Client: The target is the molybdopterin synthase sulfur carrier subunit, a small protein whose C-terminal glycine pair carries sulfur for molybdenum cofactor synthesis. The binder is an antibody Fv, a heavy and a light variable domain, each numbered straight along its own chain.
Target sequence: MIQIKFFASLRESIGTSSLNLEYAGESTVADVAKELFERGEEWRLLEERDVLCAVNQTLCGKDAIVNDGDEIAFFPPVTGG
Starting antibody, heavy then light: VH: EVQLVESGGGLVQPGGSLRLSCAASGFTEDDYQMHWVRQAPGKGLEWVGWILLEFGITDYADSVKGRFTISADTSKNTAYLQMNSLRAEDTAVYYCARFEEDDSYWGQGTLVTVSS VL: DIQMTQSPSSLSASVGDRVTITCRASQDIYHKLAWYQQKPGKAPKLLIYSASDSSSGVPSRFSGSGSGTDFTLTISSLQPEDFATYYCQQLYVSTVTFGQGTKVEIK

This is the structural model for those sequences.
Amino acid sequence: MIQIKFFASLRESIGTSSLNLEYAGESTVADVAKELFERGEEWRLLEERDVLCAVNQTLCGKDAIVNDGDEIAFFPPVTGG
Amino acid sequence: EVQLVESGGGLVQPGGSLRLSCAASGFTEDDYQMHWVRQAPGKGLEWVGWILLEFGITDYADSVKGRFTISADTSKNTAYLQMNSLRAEDTAVYYCARFEEDDSYWGQGTLVTVSS
Amino acid sequence: DIQMTQSPSSLSASVGDRVTITCRASQDIYHKLAWYQQKPGKAPKLLIYSASDSSSGVPSRFSGSGSGTDFTLTISSLQPEDFATYYCQQLYVSTVTFGQGTKVEIK
Repeated sequence: MIQIKFFASLRESIGTSSLNLEYAGESTVADVAKELFERGEEWRLLEERDVLCAVNQTLCGKDAIVNDGDEIAFFPPVTGG
Repeated sequence: EVQLVESGGGLVQPGGSLRLSCAASGFTEDDYQMHWVRQAPGKGLEWVGWILLEFGITDYADSVKGRFTISADTSKNTAYLQMNSLRAEDTAVYYCARFEEDDSYWGQGTLVTVSS
Repeated sequence: DIQMTQSPSSLSASVGDRVTITCRASQDIYHKLAWYQQKPGKAPKLLIYSASDSSSGVPSRFSGSGSGTDFTLTISSLQPEDFATYYCQQLYVSTVTFGQGTKVEIK
């Protein structure tokens, strides 16, 4: 399982602060976000260029590798939507 | 009413240490970044770093990396700036700030003077 | 880090003048730029976010434009209370940077 958390305006727009996703093997943060797009239009906010992410509390790019048991955080830019 | 209040500024010798606090109150959500921004006398604004309070993720300006550490106590809605190996060029008013989509909140600032 | 360069560093203008301040980013920041006003002894105040959107309560004489690397703050008719220093701020990457500031003085 991968735990995913959403902060600030992303949490508000998506409507949840966290969820768990089954690990599907060799994935990046971008691949994990893409898995969520079928849940609804609001989930496509995760592909916006200025959305920040972290894996296991370390800032990273969306090309970072995700392993089983990892925790991913998504949060918006500092100001401006 | 929302408020940010800095404290802990003062006079310190070069090479010394100082810890600043930023207490937040009146915000309905605490899952935004808390920033430190400084301004040397007569100079412009310089971003220092931020912390995502609830999660503890940080980032820093190159000028302070390795010397400054931002931490938080989420039970008190307070961020801290630990400043080590202080230099004269660290002399500034230090603001804490919260940036939301269409607004910004700033404290009053606390003065740090690094001098012999 | 993204360098933000403001021009001019200072200017003098009369009440009623149109004032234009520019900000250039060292790389594409799309629309992720804010403008701040700071008066002596005060914390900065947000004027413009997302390059062109006005913050609540900001007078309509303040406007922002631009995208990519070149941005402009315009004061259409300078008022006595607009005597201040203005800063641009990029918010595209995790490391925030400000321009060096533009001091607006009244003649």
Which part of the target does it address?

Consultant: The C-terminal tail, P76 to G81, and the surfaces beside it. Strand residues K5, F7, E71, A73 and F75 lie mainly under the heavy chain, as does R11. The target's R49 and D50 face the light chain. Both the structures and the binding effects here are computed estimates, which only experiments could confirm. The starting antibody is the first current lead.

Client: Take light K32R, in CDR-L1. Does the binder bind the target better with this substitution?

Consultant: No, about the same is predicted, so the current lead stays. Light K32 forms a salt bridge with the target's D50 and packs against it. R32 keeps the salt bridge, while its packing moves to the target's P77. Both side chains are positively charged, which probably explains the even result.

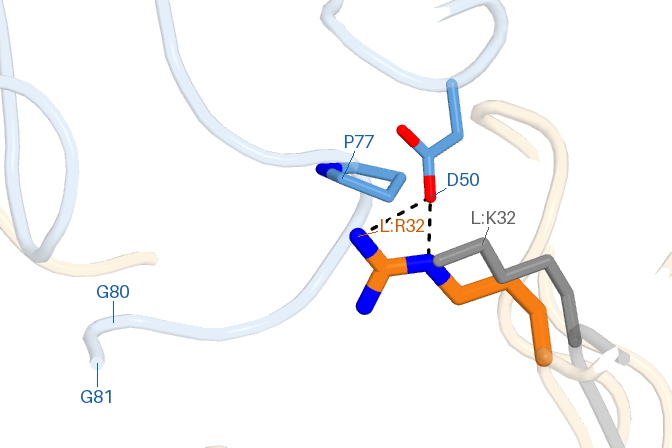
Light K32R beside target residues D50, P77, G80 and G81, with the old side chain in gray, the new one in orange and the target in blue. The close-ups each come from a single predicted structure, whose polar contacts are dashed; some don't hold up in repeat predictions, and the text doesn't count them.

Client: Next is light S50W, in CDR-L2. Which better describes this variant: a stronger binder than the current lead, or a weaker one?

Consultant: Neither; it is predicted to bind equivalently, and the lead is unchanged. S50 has no lasting contact with the target, whereas W50 packs against the target's G81. Glycine has no side chain to pack against, so the large ring may gain little there.

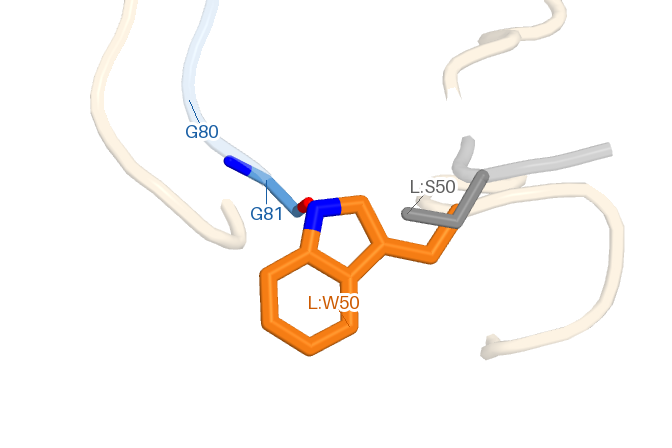
Light S50W beside target residues G80 and G81.

Client: In CDR-H2, consider heavy L52G. How does this variant bind compared with the current lead?

Consultant: More weakly, by prediction, so it is not carried forward. Heavy L52 packs against two target aromatics, F7 and F75. G52 cannot be placed with confidence. The likely cost is the greasy side chain itself, since glycine has nothing to put in its place.

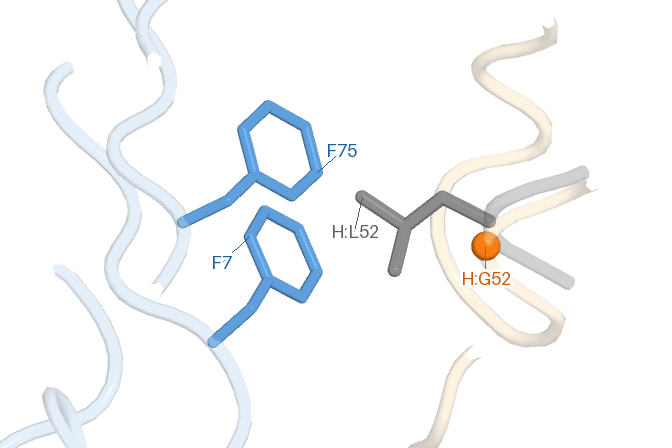
Heavy L52G beside target residues F7 and F75.

Client: Now two light-chain substitutions together: Y30L in CDR-L1 and T95K in CDR-L3. Weaker or stronger?

Consultant: Stronger, by prediction, and this variant becomes the current lead. Y30 hydrogen-bonds to the target's R49 and packs on it; L30 makes only slight contact there. Neither T95 nor K95 has a lasting contact. Nearby, light D28 gains a salt bridge with R49, and light Y92 now packs on R49 and hydrogen-bonds to it. Those gains may offset what Y30 gave up, but the pair was modelled together, so neither substitution can claim the credit.

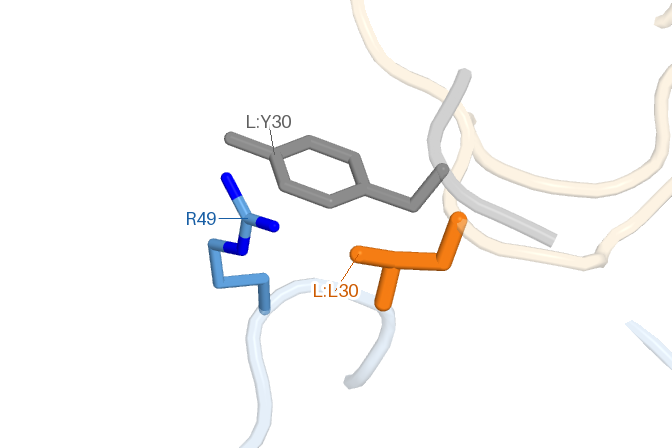
Light Y30L beside target residue R49.

Client: In CDR-H1, there is heavy Q33V. Stronger binder, weaker binder, or no change?

Consultant: Weaker binder, by prediction; the lead stays. The Q33 side chain hydrogen-bonds to the backbone of the target's P76. V33 hardly reaches P76, and its side chain cannot form a hydrogen bond, which is the probable reason for the loss. Heavy D31 also stops packing on the target's F7, and light D28 loses its salt bridge with R49.

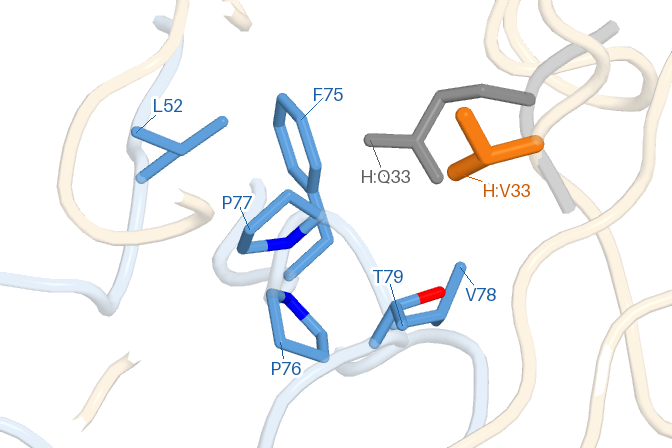
Heavy Q33V beside target residues L52, F75, P76, P77, V78 and T79.

Client: Two positions earlier sits heavy D31. Is D31F predicted to be an improvement on the current lead?

Consultant: No, a step backward in the predictions, and it is set aside. D31 forms a salt bridge with the target's R11, hydrogen-bonds to the backbone of A8 and packs on F7. F31 keeps no steady contact at all. An uncharged ring cannot pair with R11, which probably accounts for much of the loss. Heavy Q33 also gives up its hydrogen bond to P76.

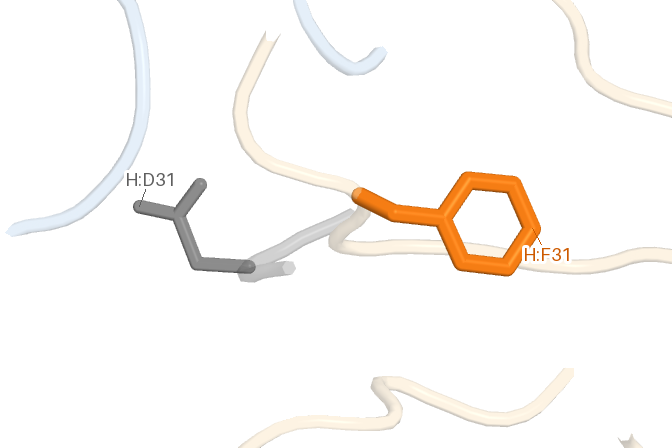
Heavy D31F, with the earlier binder laid onto the variant's pose; no target residue is close enough to be drawn.

Client: What about heavy D31I combined with heavy F55D, the second in CDR-H2? Does the binder bind the target better with both?

Consultant: No, far worse is predicted, and the lead holds. D31 has the contacts just described. F55 packs on the target's K5, F7, Q57 and E71, and its backbone hydrogen-bonds to Q57. Neither new side chain can be placed with confidence. Swapping a broad aromatic ring for a small acid probably hurts at 55, but the drop can't be divided between the two substitutions.

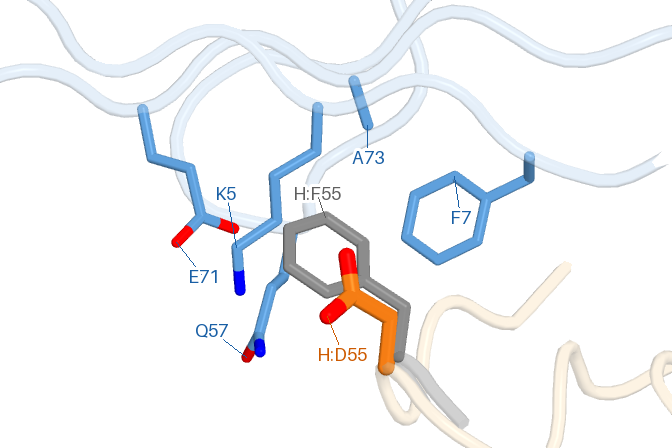
Heavy F55D beside target residues K5, F7, Q57, E71 and A73.

Client: Another pair: heavy D31A with light D28N, in CDR-L1. Is this variant a stronger binder than the current lead, or a weaker one?

Consultant: A weaker one, by prediction, so the lead remains. A31 and N28 both lack steady target contacts. The salt bridges from heavy D31 to R11 and from light D28 to R49 disappear, as does the one from heavy E29 to R11. Removing two negative charges that face target arginines is a plausible cause, though the shares of each are unknown.

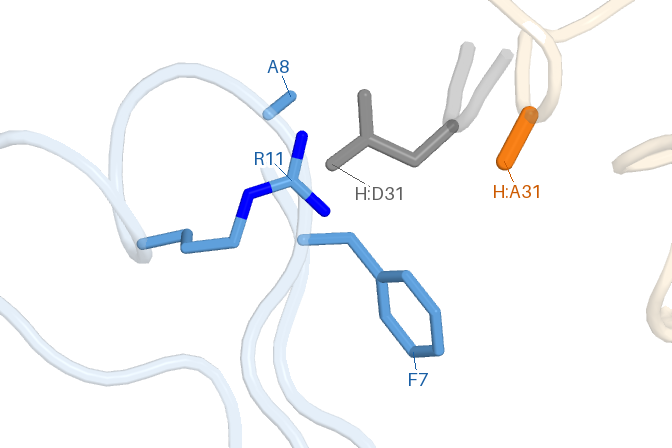
Heavy D31A beside target residues F7, A8 and R11.

Client: Heavy E54K reverses a charge in CDR-H2. How does this variant bind compared with the current lead?

Consultant: Just as the lead does, by prediction, so nothing is carried forward. Neither E54 nor K54 keeps a steady contact with the target. With no partner in reach, the charge reversal probably has little to act on.

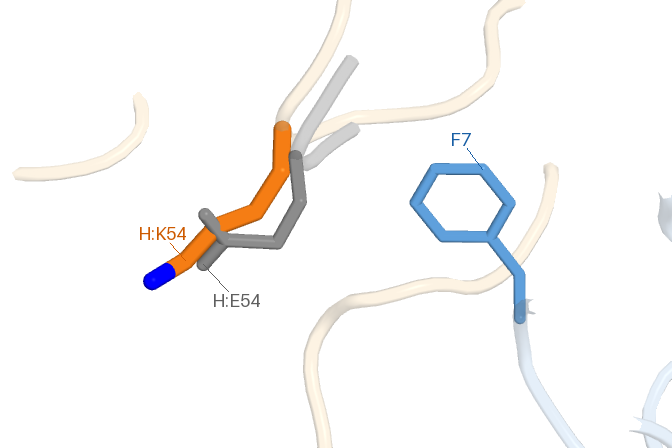
Heavy E54K beside target residue F7.

Client: Also in CDR-H2 is heavy I57R. Weaker or stronger?

Consultant: Weaker, and by a large margin in the predictions; the lead stays. I57 packs on the target's A54, Q57, L59 and F75. R57 has no confident placement. A long, charged side chain probably suits these mostly nonpolar neighbors poorly.

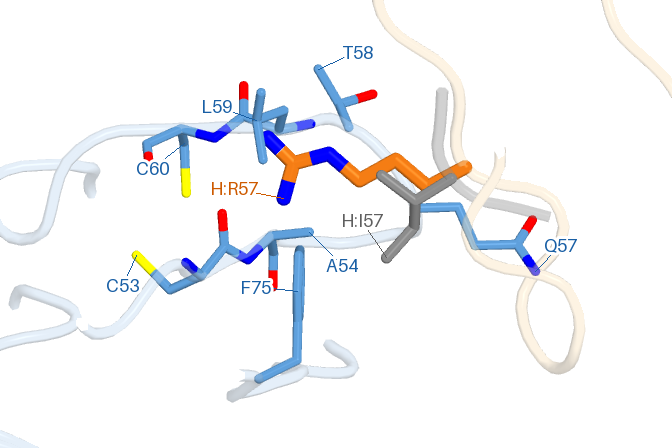
Heavy I57R, laid onto the earlier design's pose, beside target residues C53, A54, Q57, T58, L59, C60 and F75.

Client: Back to heavy position 55, this time F55Y alone. Stronger binder, weaker binder, or no change?

Consultant: Stronger binder, by prediction, and it becomes the current lead. Y55 still packs on the target's F7, Q57 and E71, and its backbone still hydrogen-bonds to Q57. It swaps packing on K5 for packing on A73 and adds a hydrogen bond to E71. The likely benefit is a polar hydroxyl gained while the aromatic ring is kept.

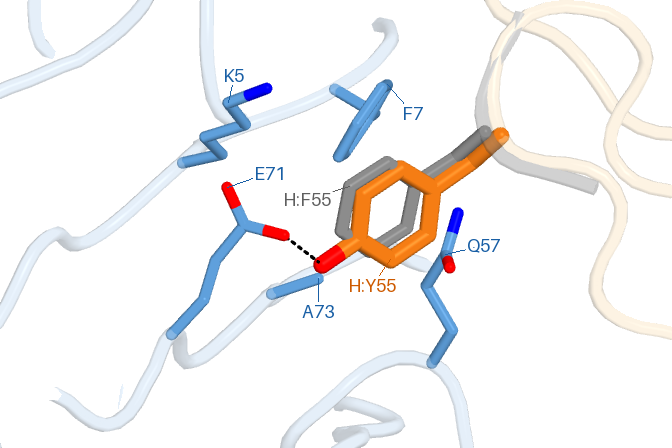
Heavy F55Y beside target residues K5, F7, Q57, E71 and A73.

Client: Heavy position 33 again, now as Q33Y. Is this variant predicted to be an improvement on the current lead?

Consultant: Yes, a predicted improvement, and it is the new current lead. Y33 keeps the side-chain hydrogen bond to the backbone of P76 and also packs on the target's P76, P77, V78 and G80. The added aromatic surface probably helps along this tail. The whole pose shifts, however: heavy H35 gains a hydrogen bond to the backbone of V78, while Y55 loses its backbone hydrogen bond to Q57. The gain may not come from Y33 alone.

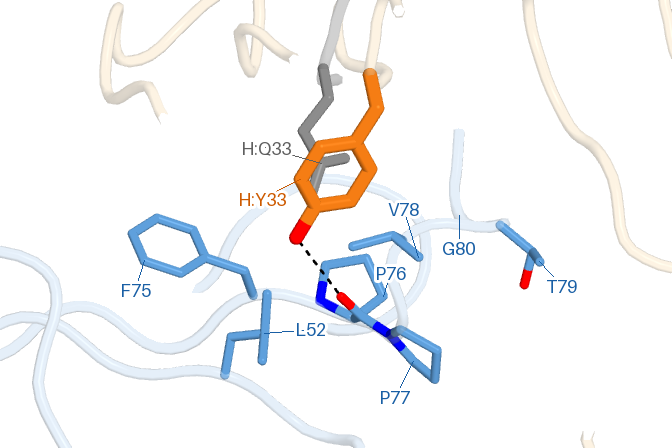
Heavy Q33Y beside target residues L52, F75, P76, P77, V78, T79 and G80.

Client: Turning to CDR-L3, does the binder bind the target better with light L91Y?

Consultant: No, about the same is predicted, and the lead is kept. L91 packs on the target's V78 and T79; Y91 holds only T79. Heavy F99 picks up packing on T79, which may help balance the loss.

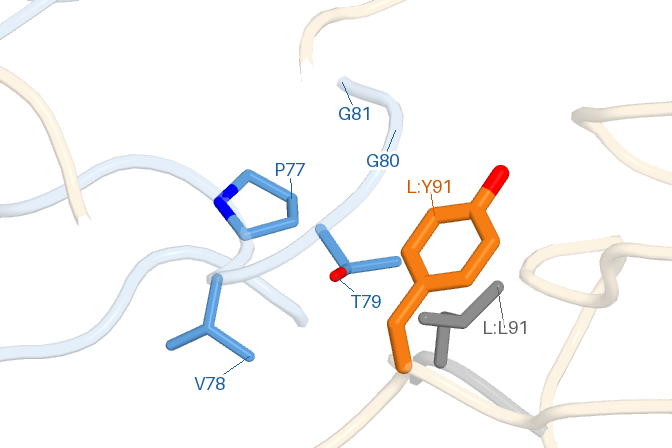
Light L91Y beside target residues P77, V78, T79, G80 and G81.

Client: Its neighbor offers light Y92E. Which better describes this variant: a stronger binder than the current lead, or a weaker one?

Consultant: Neither; the predictions put them level, so the lead is unchanged. Y92 hydrogen-bonds to R49 and packs on the target's R49 and D50. E92 forms a salt bridge with R49 but brings its negative charge close to D50. That attraction and repulsion may roughly cancel.

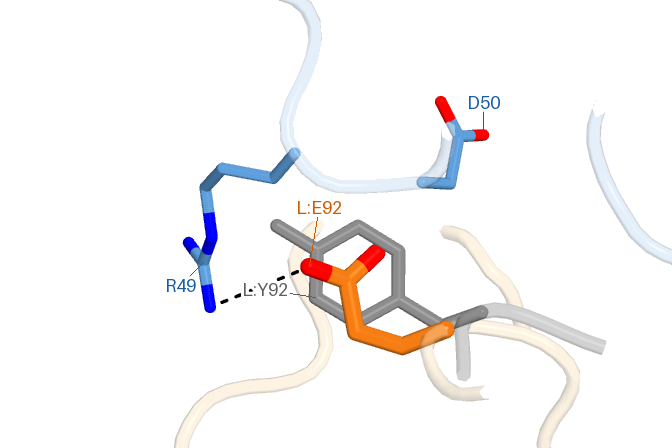
Light Y92E beside target residues R49 and D50.

Client: At heavy position 52, how does the L52F variant bind compared with the current lead?

Consultant: More tightly, by prediction, and it takes over as the current lead. F52 keeps the packing on the target's F7 and F75 and extends it to P76. The larger aromatic side chain probably covers more of this nonpolar patch. Heavy Y33 also gains packing on the target's L52.

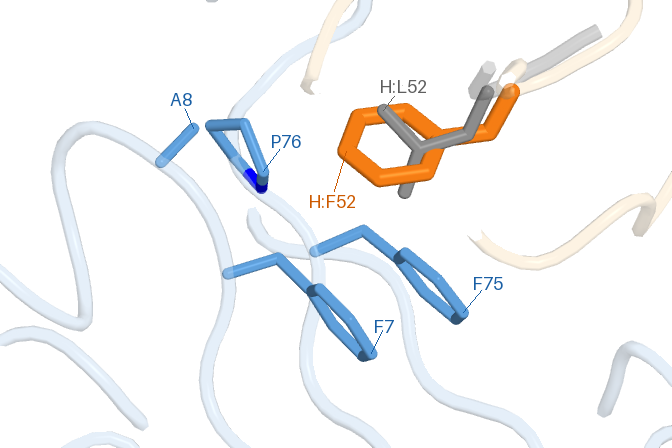
Heavy L52F beside target residues F7, A8, F75 and P76.

Client: In CDR-L2 there is light S55A. Weaker or stronger?

Consultant: Neither, by prediction, and the lead stays. S55 and A55 both lack steady target contacts, so a small change in polarity probably goes unnoticed.

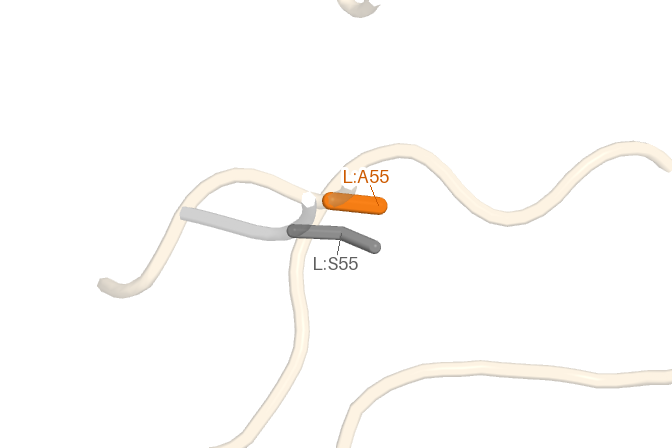
Light S55A, with no target residue close enough to be drawn.

Client: Light L91Y can be tried again, now on the current lead. Stronger binder, weaker binder, or no change?

Consultant: No change is predicted, as before, and the lead stands. Y91 packs on the target's T79 and G80, where L91 packs on V78 and T79. One modest set of contacts seems to replace another.

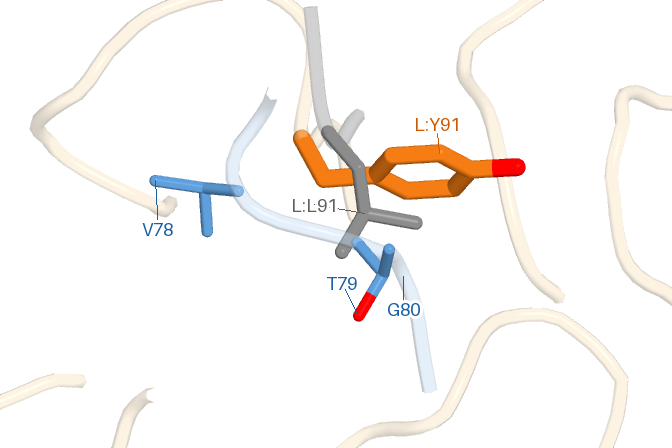
Light L91Y beside target residues V78, T79 and G80.

Client: Which design is the overall best, then?

Consultant: The one that took the lead with heavy L52F. It carries heavy Q33Y, L52F and F55Y with light Y30L and T95K, and is predicted to bind far better than the starting antibody.
Final design, heavy then light: VH: EVQLVESGGGLVQPGGSLRLSCAASGFTEDDYYMHWVRQAPGKGLEWVGWIFLEYGITDYADSVKGRFTISADTSKNTAYLQMNSLRAEDTAVYYCARFEEDDSYWGQGTLVTVSS VL: DIQMTQSPSSLSASVGDRVTITCRASQDILHKLAWYQQKPGKAPKLLIYSASDSSSGVPSRFSGSGSGTDFTLTISSLQPEDFATYYCQQLYVSKVTFGQGTKVEIK

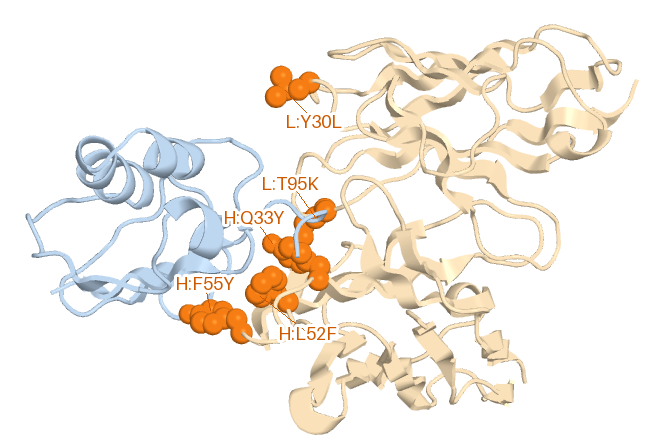
The whole final complex, with the target in pale blue, the binder in pale orange and the side chains that differ from the start as orange spheres.

Client: What does this target want from a binder?

Consultant: The predictions favor a heavy chain that covers the nonpolar strand and tail with aromatic side chains. At heavy 52, phenylalanine is favored over leucine, and glycine is disfavored, against the target's F7 and F75. At heavy 33, tyrosine is favored: it pairs with the backbone of P76 and packs along the tail, while valine loses that hydrogen bond. At heavy 55, tyrosine beats phenylalanine, with E71 as a polar partner. Aspartate there appears only in a much weaker pair. Heavy 57 should stay nonpolar, since arginine is strongly disfavored.

Client: And the charged positions?

Consultant: Keep an acid at heavy 31, facing R11. Phenylalanine alone is predicted to weaken binding; alanine and isoleucine also appear in weaker variants, but only alongside other substitutions. On the light chain, position 32 accepts lysine or arginine opposite D50, and position 92 accepts tyrosine or glutamate near R49. Leucine and tyrosine are equivalent at light 91. The changes tried at light 50, light 55 and heavy 54 make no predicted difference. Light Y30L and T95K are favored as a pair, with their separate effects unresolved.